# A helical minibinder for an archaeal Roadblock/LAMTOR2 protein

The starting design is a 93-residue minibinder that lays its first two helices against a mostly helical face of an archaeal Roadblock/LAMTOR2 domain-containing protein. Every structure and every verdict on binding here comes from computation, not from experiment.

Target sequence: MSEVKEIKKARQNLKKTLRALVESDDNLLGALLVDSRPGMSAGMPLSSYIRDEESKVGPSGGRKDILGGTILEARDKIKRLSDKDRLNLGDLKRSMIEGKNGLSILIPLPEAEAILLIWGGKKTNVGFVYTVLRNLAEKISDLTMKAA

Starting binder: DEEFVKYLLELIIELLIEMARRSANGDDEKALEYIQVARHFAEKAIKKGATPEQLKEIIEVLKEIKEEVKDKELIEKLEKYIEKLEEAVKKLQ

Structure prediction before any mutation:
Amino acid sequence: MSEVKEIKKARQNLKKTLRALVESDDNLLGALLVDSRPGMSAGMPLSSYIRDEESKVGPSGGRKDILGGTILEARDKIKRLSDKDRLNLGDLKRSMIEGKNGLSILIPLPEAEAILLIWGGKKTNVGFVYTVLRNLAEKISDLTMKAA
Amino acid sequence: DEEFVKYLLELIIELLIEMARRSANGDDEKALEYIQVARHFAEKAIKKGATPEQLKEIIEVLKEIKEEVKDKELIEKLEKYIEKLEEAVKKLQ
């Protein structure tokens, strides 16, 4: 009984933490946390916060379920670049994709077996967002494990 | 938005406690990052309707932490932050 109540609280706090992250910069538009455990749940949305679902930048038609598989493939391909016989960068900490309309940042959370994706417009203050991410990543990871 | 504001205030306190921990371990650069993020979230909380009582709670935490911090730059940042929050409380009362 108290375990169920704690799981519910962790899920609520996880979404609120994603909201705090997205709202840390006016140009951030959303965050999506997906399961990266191998198996049937791989790519499943665990939590999200989207500021404006009508934005040009973000999941097309709100399709978060499609995005999960792409996130896992992107992580795998980017991780391959980091391999010893490629660039030898070590474990993937984060990756940024910058396009014409905006940017996204992919952050593996290995302890929680999850991946966090955030995205925003071109004017996103990337330096400050990294500062917020460094301060919130452990909390997001802990909440993800508690919400399972 | 009242529940979100309450969560932001809880998050701010957690960030300030971590700042104090980093300062005690001599990691003043990371302590400065925690103050920066905490200040930013306080500004968001005020805009979303944080009450004077909620802001006074943060002020008390900041005052306690200031007494434990040794680094001069951190003390100055904490004093400035306290002053700004006290001004915000006055405006809201």
């Amino acid at each position: 009984m108290s375990e169920v109540k704690e799981i519910k609280k962790a899920r609520q706090n996880l979404k609120k933490t994603l909201r705090a992250l997205v709202e840390s910069d006016d140009n951030l538009l959303g965050a999506l946390l997906v399961d990266s455990r191998p198996g049937m749940s791989a790519g499943m949305p665990l939590s999200s916060y989207i500021r404006d679902e009508e934005s040009k930048v973000g999941p097309s038609g709100g399709r978060k379920d499609i995005l999960g598989g792409t996130i896992l493939e992107a992580r795998d391909k980017i991780k391959r670049l980091s391999d010893k016989d490629r660039l030898n960068l070590g474990d993937l900490k984060r990756s940024m994709i910058e396009g014409k309309n905006g940017l996204s940042i992919l952050i593996p959370l290995p302890e929680a077996e999850a991946i966090l994706l955030i995205w925003g417009g071109k004017k996103t203050n990337v330096g400050f967002v990294y500062t917020v991410l460094r301060n919130l990543a452990e909390k997001i990871s802990d909440l993800t494990m508690k919400a399972a | 938005d009242e529940e979100f504001v309450k969560y932001l205030l809880e998050l701010i306190i957690e960030l300030l406690i971590e700042m104090a921990r980093r300062s005690a371990n001599g990691d003043d650069e990371k302590a400065l990052e925690y103050i920066q993020v905490a200040r930013h979230f306080a500004e968001k909380a005020i805009k979303k309707g944080a009450t004077p009582e909620q802001l006074k709670e943060i002020i008390e935490v900041l005052k306690e932490i200031k007494e434990e911090v040794k680094d001069k730059e951190l003390i100055e940042k904490l004093e400035k932050y306290i002053e700004k929050l006290e001004e915000a409380v006055k405006k809201l009362q």

On binder helix 1, Phe4 rests against target Arg19 and Ala20, and Tyr7 lies along target Asn13, Lys16 and Thr17. Binder Leu11, Glu14 and Leu15 reach the target stretch from Asn135 to Lys139.

Helix 2 covers a largely nonpolar patch, with binder Val37 on target Thr131 and Val132, Phe41 on Ala20 and Leu136, and His40 on Ser24 and Phe128. Around it, binder Glu33, Lys44 and Lys48 form salt bridges with target Arg134, Asp26 and Glu23, respectively.

Each candidate is made from the current lead, the best design so far, and compared with it.

## Helix 1 beside target Arg19 and Ala20

The first candidate puts tryptophan in place of binder Phe4 and leucine in place of Glu14, and it scores below the starting design. The larger ring keeps target Arg19 and Ala20 and adds Lys16, but Leu14 only grazes target Lys139, with which the glutamate forms a salt bridge. Binder Asp1 and Lys48 lose their salt bridges too, and Tyr7 slips off target Asn13, although Tyr34 gains a hydrogen bond to target Asn135. The lost charge pairs may outweigh the added contact, but neither change can be blamed alone.

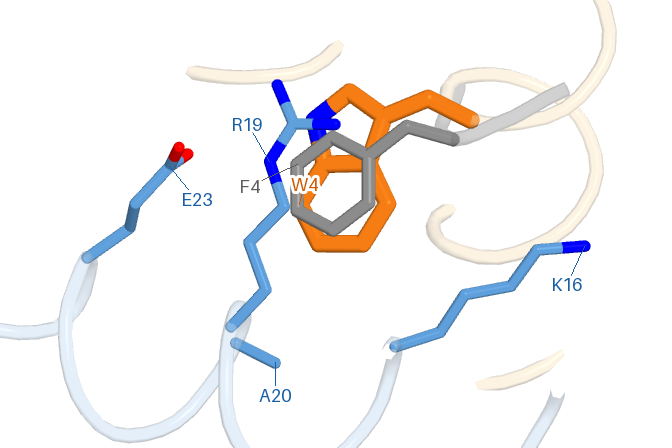
Tryptophan in place of binder Phe4 beside target Lys16, Arg19, Ala20 and Glu23, with the old side chain gray, the new one orange and target residues blue. Dashes in these pictures mark polar contacts in a single prediction; the text counts only contacts that most of the models share.

With only glutamate in place of Phe4, the design scores far below the current lead. No reliable binding arrangement emerges, so there are no new contacts to read. Presumably a carboxylate is a poor substitute for a ring covering target Ala20, even with Arg19 nearby.

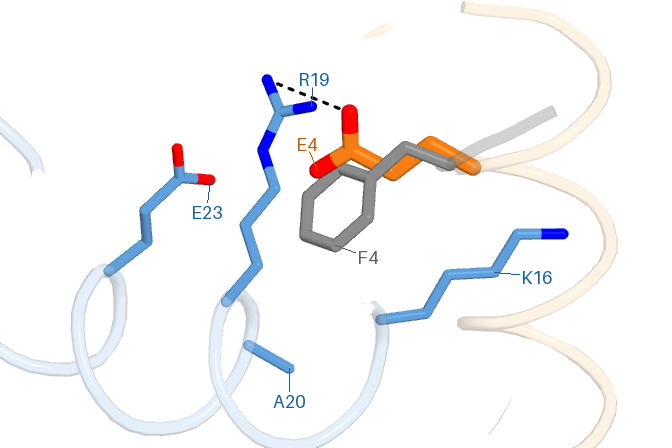
Glutamate in place of binder Phe4, with target Lys16, Arg19, Ala20 and Glu23.

## Contacts with target Asn135 and Thr17

Phenylalanine in place of binder Tyr34 scores level with the current lead. Either ring leans on target Asn135, which binder Val37 now also touches. The hydroxyl appears dispensable, but removing it brings no gain, so tyrosine stays.

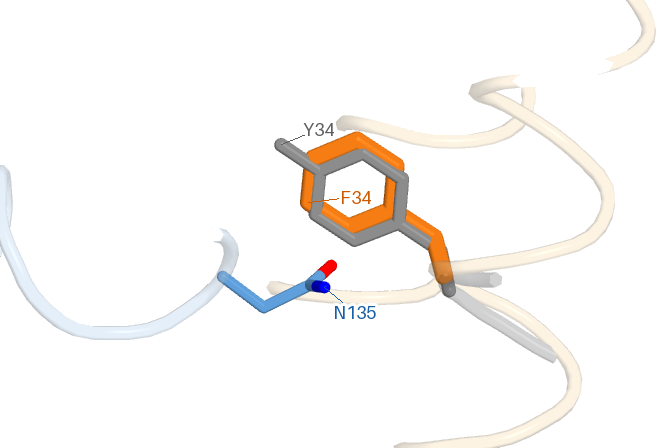
Phenylalanine in place of binder Tyr34, next to target Asn135.

A candidate with histidine in place of binder Tyr7 and glutamine in place of Lys56 scores below the current lead. Histidine keeps the hydrogen bond to target Thr17 and still touches Asn13 and Lys16. However, it loses tyrosine's hydrogen bond to the Asn13 backbone and its close fit against Thr17. Position 56, on helix 3, has no lasting target contact in either form, so the shorter ring is the likelier cause.

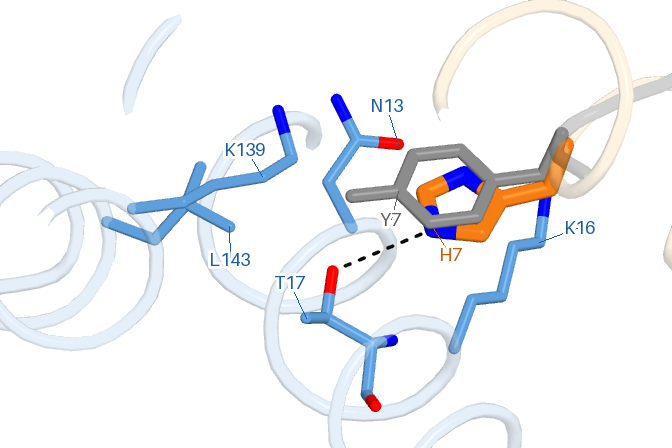
Histidine in place of binder Tyr7, with target Asn13, Lys16, Thr17, Lys139 and Leu143.

## The charged rim near target Lys16, Arg19 and Glu23

Arginine in place of binder Tyr34, together with glutamate in place of Lys48, scores about even with the current lead and is not kept. Lys48 sits in mixed surroundings, attracted by target Glu23 but close to the like-charged Arg19. In this candidate the binder docks differently, and neither new residue holds a target contact. The tie therefore says little about charge reversal in the original arrangement.

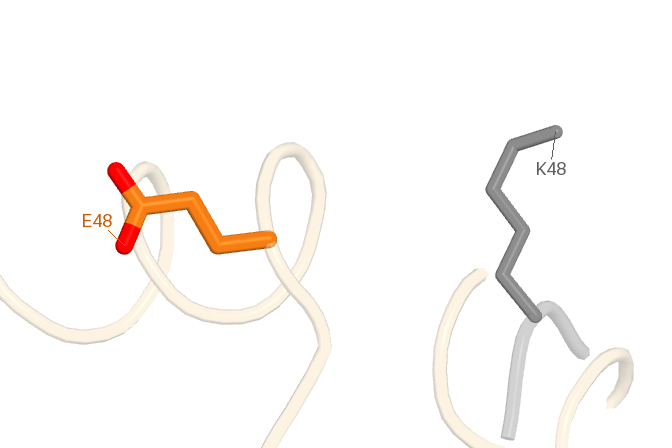
Glutamate in place of binder Lys48, with the old binder laid onto the new pose and no target residue near enough to draw.

Pairing glutamine in place of binder Leu8 with arginine in place of Lys48 gives a design that scores far below the current lead. Its placement on the target is uncertain. Leu8 only brushes target Ala20, but a polar residue there might disturb the binder's own helix packing. Arginine might also sit badly beside target Arg19, and this candidate cannot separate the two possibilities.

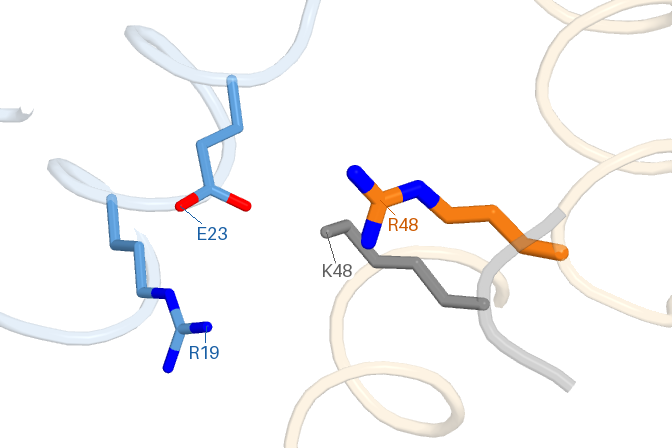
Arginine in place of binder Lys48, near target Arg19 and Glu23.

The next candidate has aspartate in place of binder Glu3 and lysine in place of Arg22, and it scores above the current lead. Glu3 hardly reaches target Lys16, whereas the shorter aspartate forms a salt bridge with it. Binder Val37 also picks up target Asn135, while position 22 stays out of steady contact. The new bridge is a plausible explanation, though it is not tested alone. Both changes carry forward.

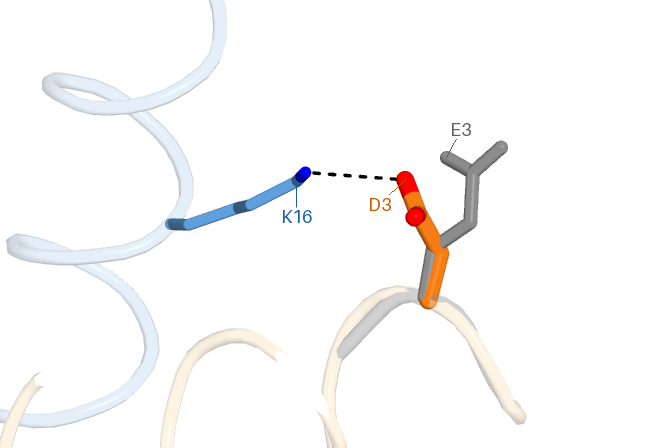
Aspartate in place of binder Glu3, beside target Lys16.

Methionine in place of binder Phe4, combined with tyrosine in place of Lys30, scores below this new lead. Methionine touches the same target residues as the ring does in the lead, Lys16, Arg19 and Ala20. Tyr30 even adds a contact with target Arg134. Yet binder Asp3 loses its salt bridge, and Leu11 lets go of target Leu136. A flexible chain may seat helix 1 less well than a rigid ring, although Tyr30 could share the responsibility.

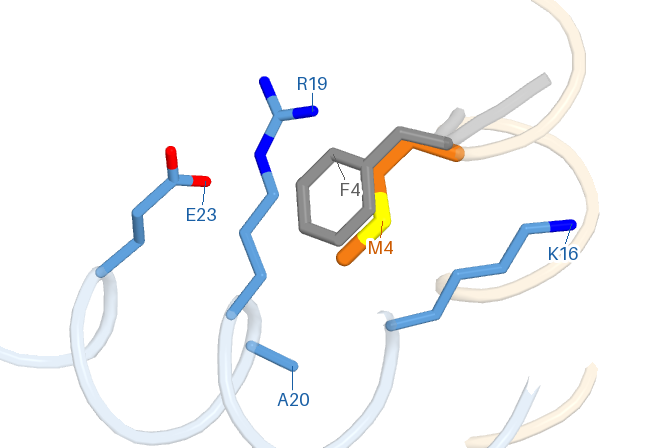
Methionine in place of binder Phe4, with target Lys16, Arg19, Ala20 and Glu23.

On its own, histidine in place of binder Lys48 scores on a par with the current lead. It trades the salt bridge to target Glu23 for a hydrogen bond and removes the like-charge approach to Arg19. Meanwhile, binder Asp3 and Phe4 lose their hold on target Lys16. Gains and losses may cancel, and lysine remains.

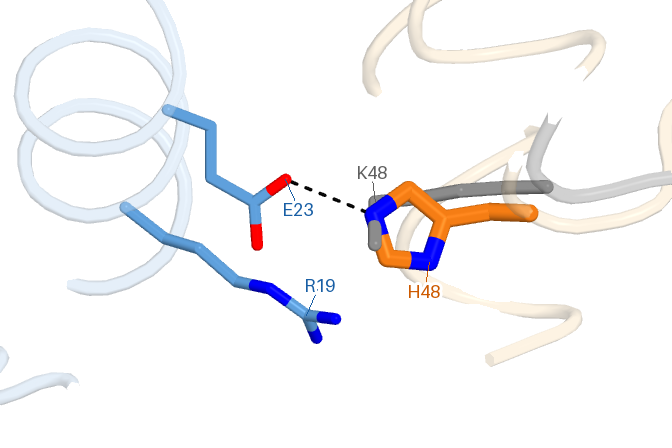
Histidine in place of binder Lys48, near target Arg19 and Glu23.

## Helix 2 over target Ser24, Phe128 and Arg134

Arginine in place of binder His40 scores above the current lead and takes over from it. Both side chains hydrogen-bond to the backbone of target Ser24 and lie against Ser24 and Phe128. The binder shifts, and its Leu11 loses target Leu136. These contacts do not explain the gain.

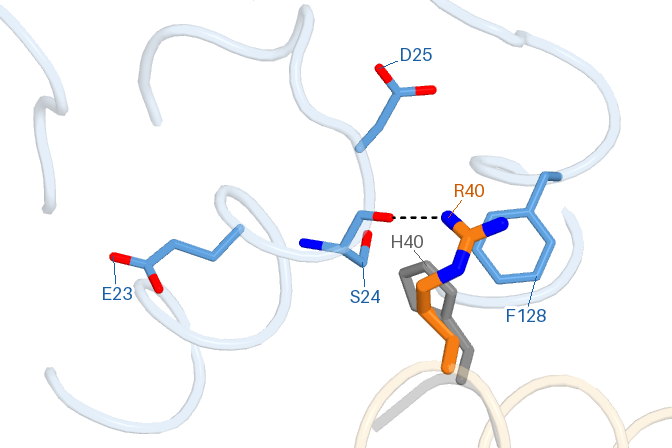
Arginine in place of binder His40, with target Glu23, Ser24, Asp25 and Phe128.

With leucine in place of binder Glu33 and glutamate in place of Arg40, the candidate scores far below the current lead. No dependable complex is predicted. Leucine cannot keep the salt bridge to target Arg134. Glutamate cannot normally donate a hydrogen bond to a backbone carbonyl, and it brings negative charge toward the acidic residues flanking target Ser24. Either change could be costly.

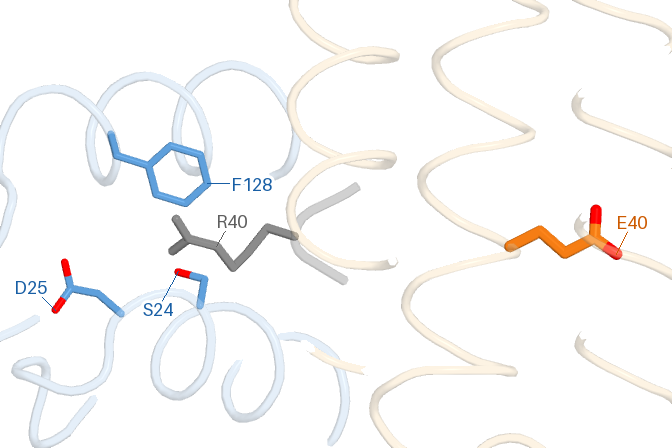
Glutamate in place of binder Arg40, laid onto the earlier pose, with target Ser24, Asp25 and Phe128.

A design carrying arginine in place of binder Leu15 and asparagine in place of Arg40 scores far above the current lead. Where leucine simply touches target Asn135, Arg15 hydrogen-bonds to it. Asn40 preserves the Ser24 backbone bond and the contacts with Ser24 and Phe128, using a much shorter side chain.

The binder shifts again. Its Glu33 gains a hydrogen bond to target Asn135, Phe41 reaches Val132, and Lys44 settles against Ser24. This suggests that helix 2 now fits more closely, and both changes enter the lead.

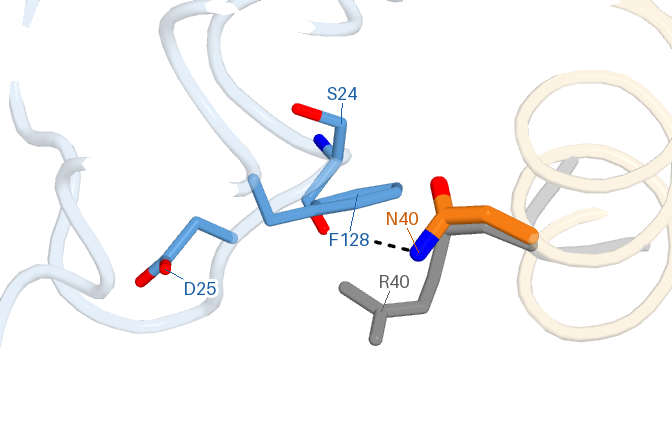
Asparagine in place of binder Arg40, with target Ser24, Asp25 and Phe128.

Restoring arginine in place of Asn40, with Arg15 retained, scores below the current lead. The binder moves, and Arg40 finds no stable partner on the target. The bond from binder Glu33 to target Asn135 disappears, as does the contact of Phe41 with Val132. Asparagine is thus preferred when Arg15 is present, even though arginine outscores histidine in the earlier setting. What Arg15 contributes by itself remains unresolved.

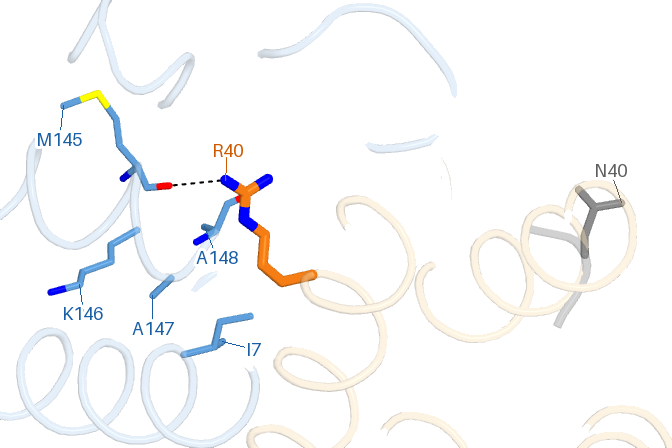
Arginine in place of binder Asn40, with the old binder laid onto the new pose and target Ile7 and Met145 through Ala148 drawn.

Aspartate in place of binder Glu33, along with alanine in place of Gln36, scores far below the current lead. In the lead, Glu33 engages target Thr131, Arg134 and Asn135, while Gln36 rests on Phe128. Here the binder adopts another arrangement, with Asp33 bridging to target Arg11 and Lys15, and Ala36 touching Arg11. Shortening both side chains probably removes the reach needed at the original site.

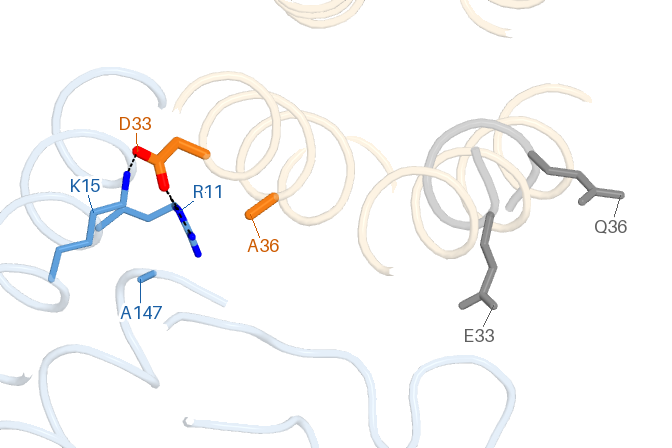
Aspartate in place of binder Glu33 and alanine in place of Gln36, with the old binder laid onto the new pose and target Arg11, Lys15 and Ala147 drawn.

## Helix 1 along target Asn13 and Thr17

Histidine in place of binder Tyr7, this time as the only change, scores far below the current lead. The prediction offers no trustworthy placement. Together with the earlier histidine candidate, this suggests that tyrosine's length and hydroxyl matter for engaging both target Thr17 and the Asn13 backbone.

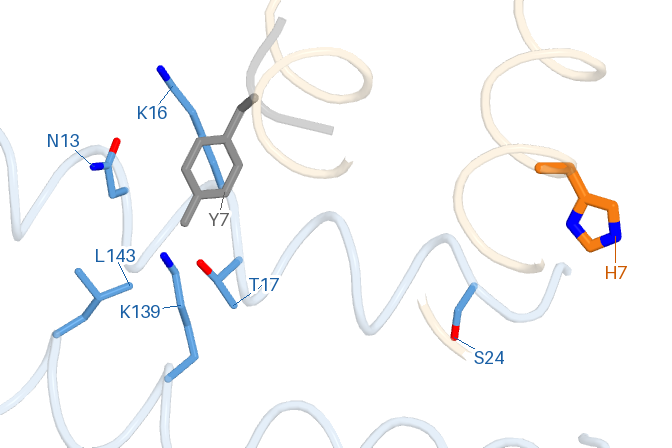
Histidine in place of binder Tyr7, laid onto the earlier pose, with target residues including Asn13, Lys16 and Thr17.

## The complex as a whole

The best design carries Asp3, Arg15, Lys22 and Asn40. It scores far above the starting design, and its interface is predicted with confidence.

Final binder: DEDFVKYLLELIIERLIEMARKSANGDDEKALEYIQVARNFAEKAIKKGATPEQLKEIIEVLKEIKEEVKDKELIEKLEKYIEKLEEAVKKLQ

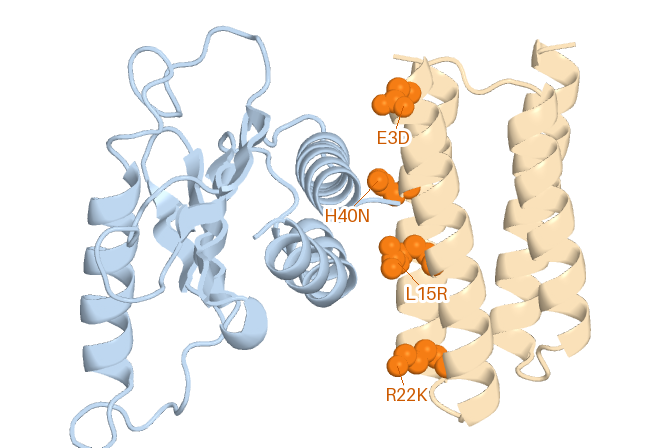
The final complex, with the target pale blue, the binder pale orange and side chains that differ from the start shown as orange spheres.

## What this target wants

On binder helix 1, the predictions favor tyrosine at position 7, bonded to target Asn13 and Thr17, and phenylalanine at position 4, covering Ala20. The best design flanks these with acids, Asp3 for target Lys16 and Glu14 for Lys139, though neither is tested alone.

On helix 2, the predictions favor a compact hydrogen-bond donor at position 40, facing target Ser24 and Phe128. Asparagine does best, in a design where binder Arg15 and Glu33 both bond to target Asn135. Full-length Glu33 and Gln36 appear worth keeping. Binder Val37 and Phe41 supply the nonpolar center, but are never varied. Position 34 accepts phenylalanine, and position 48 accepts histidine.

The predictions argue most directly against glutamate at binder position 4, histidine at 7, and arginine at 40 once Arg15 is present. Paired changes also counsel caution about making Leu8 polar, putting an acid at 40, or removing the charge or reach of Glu33.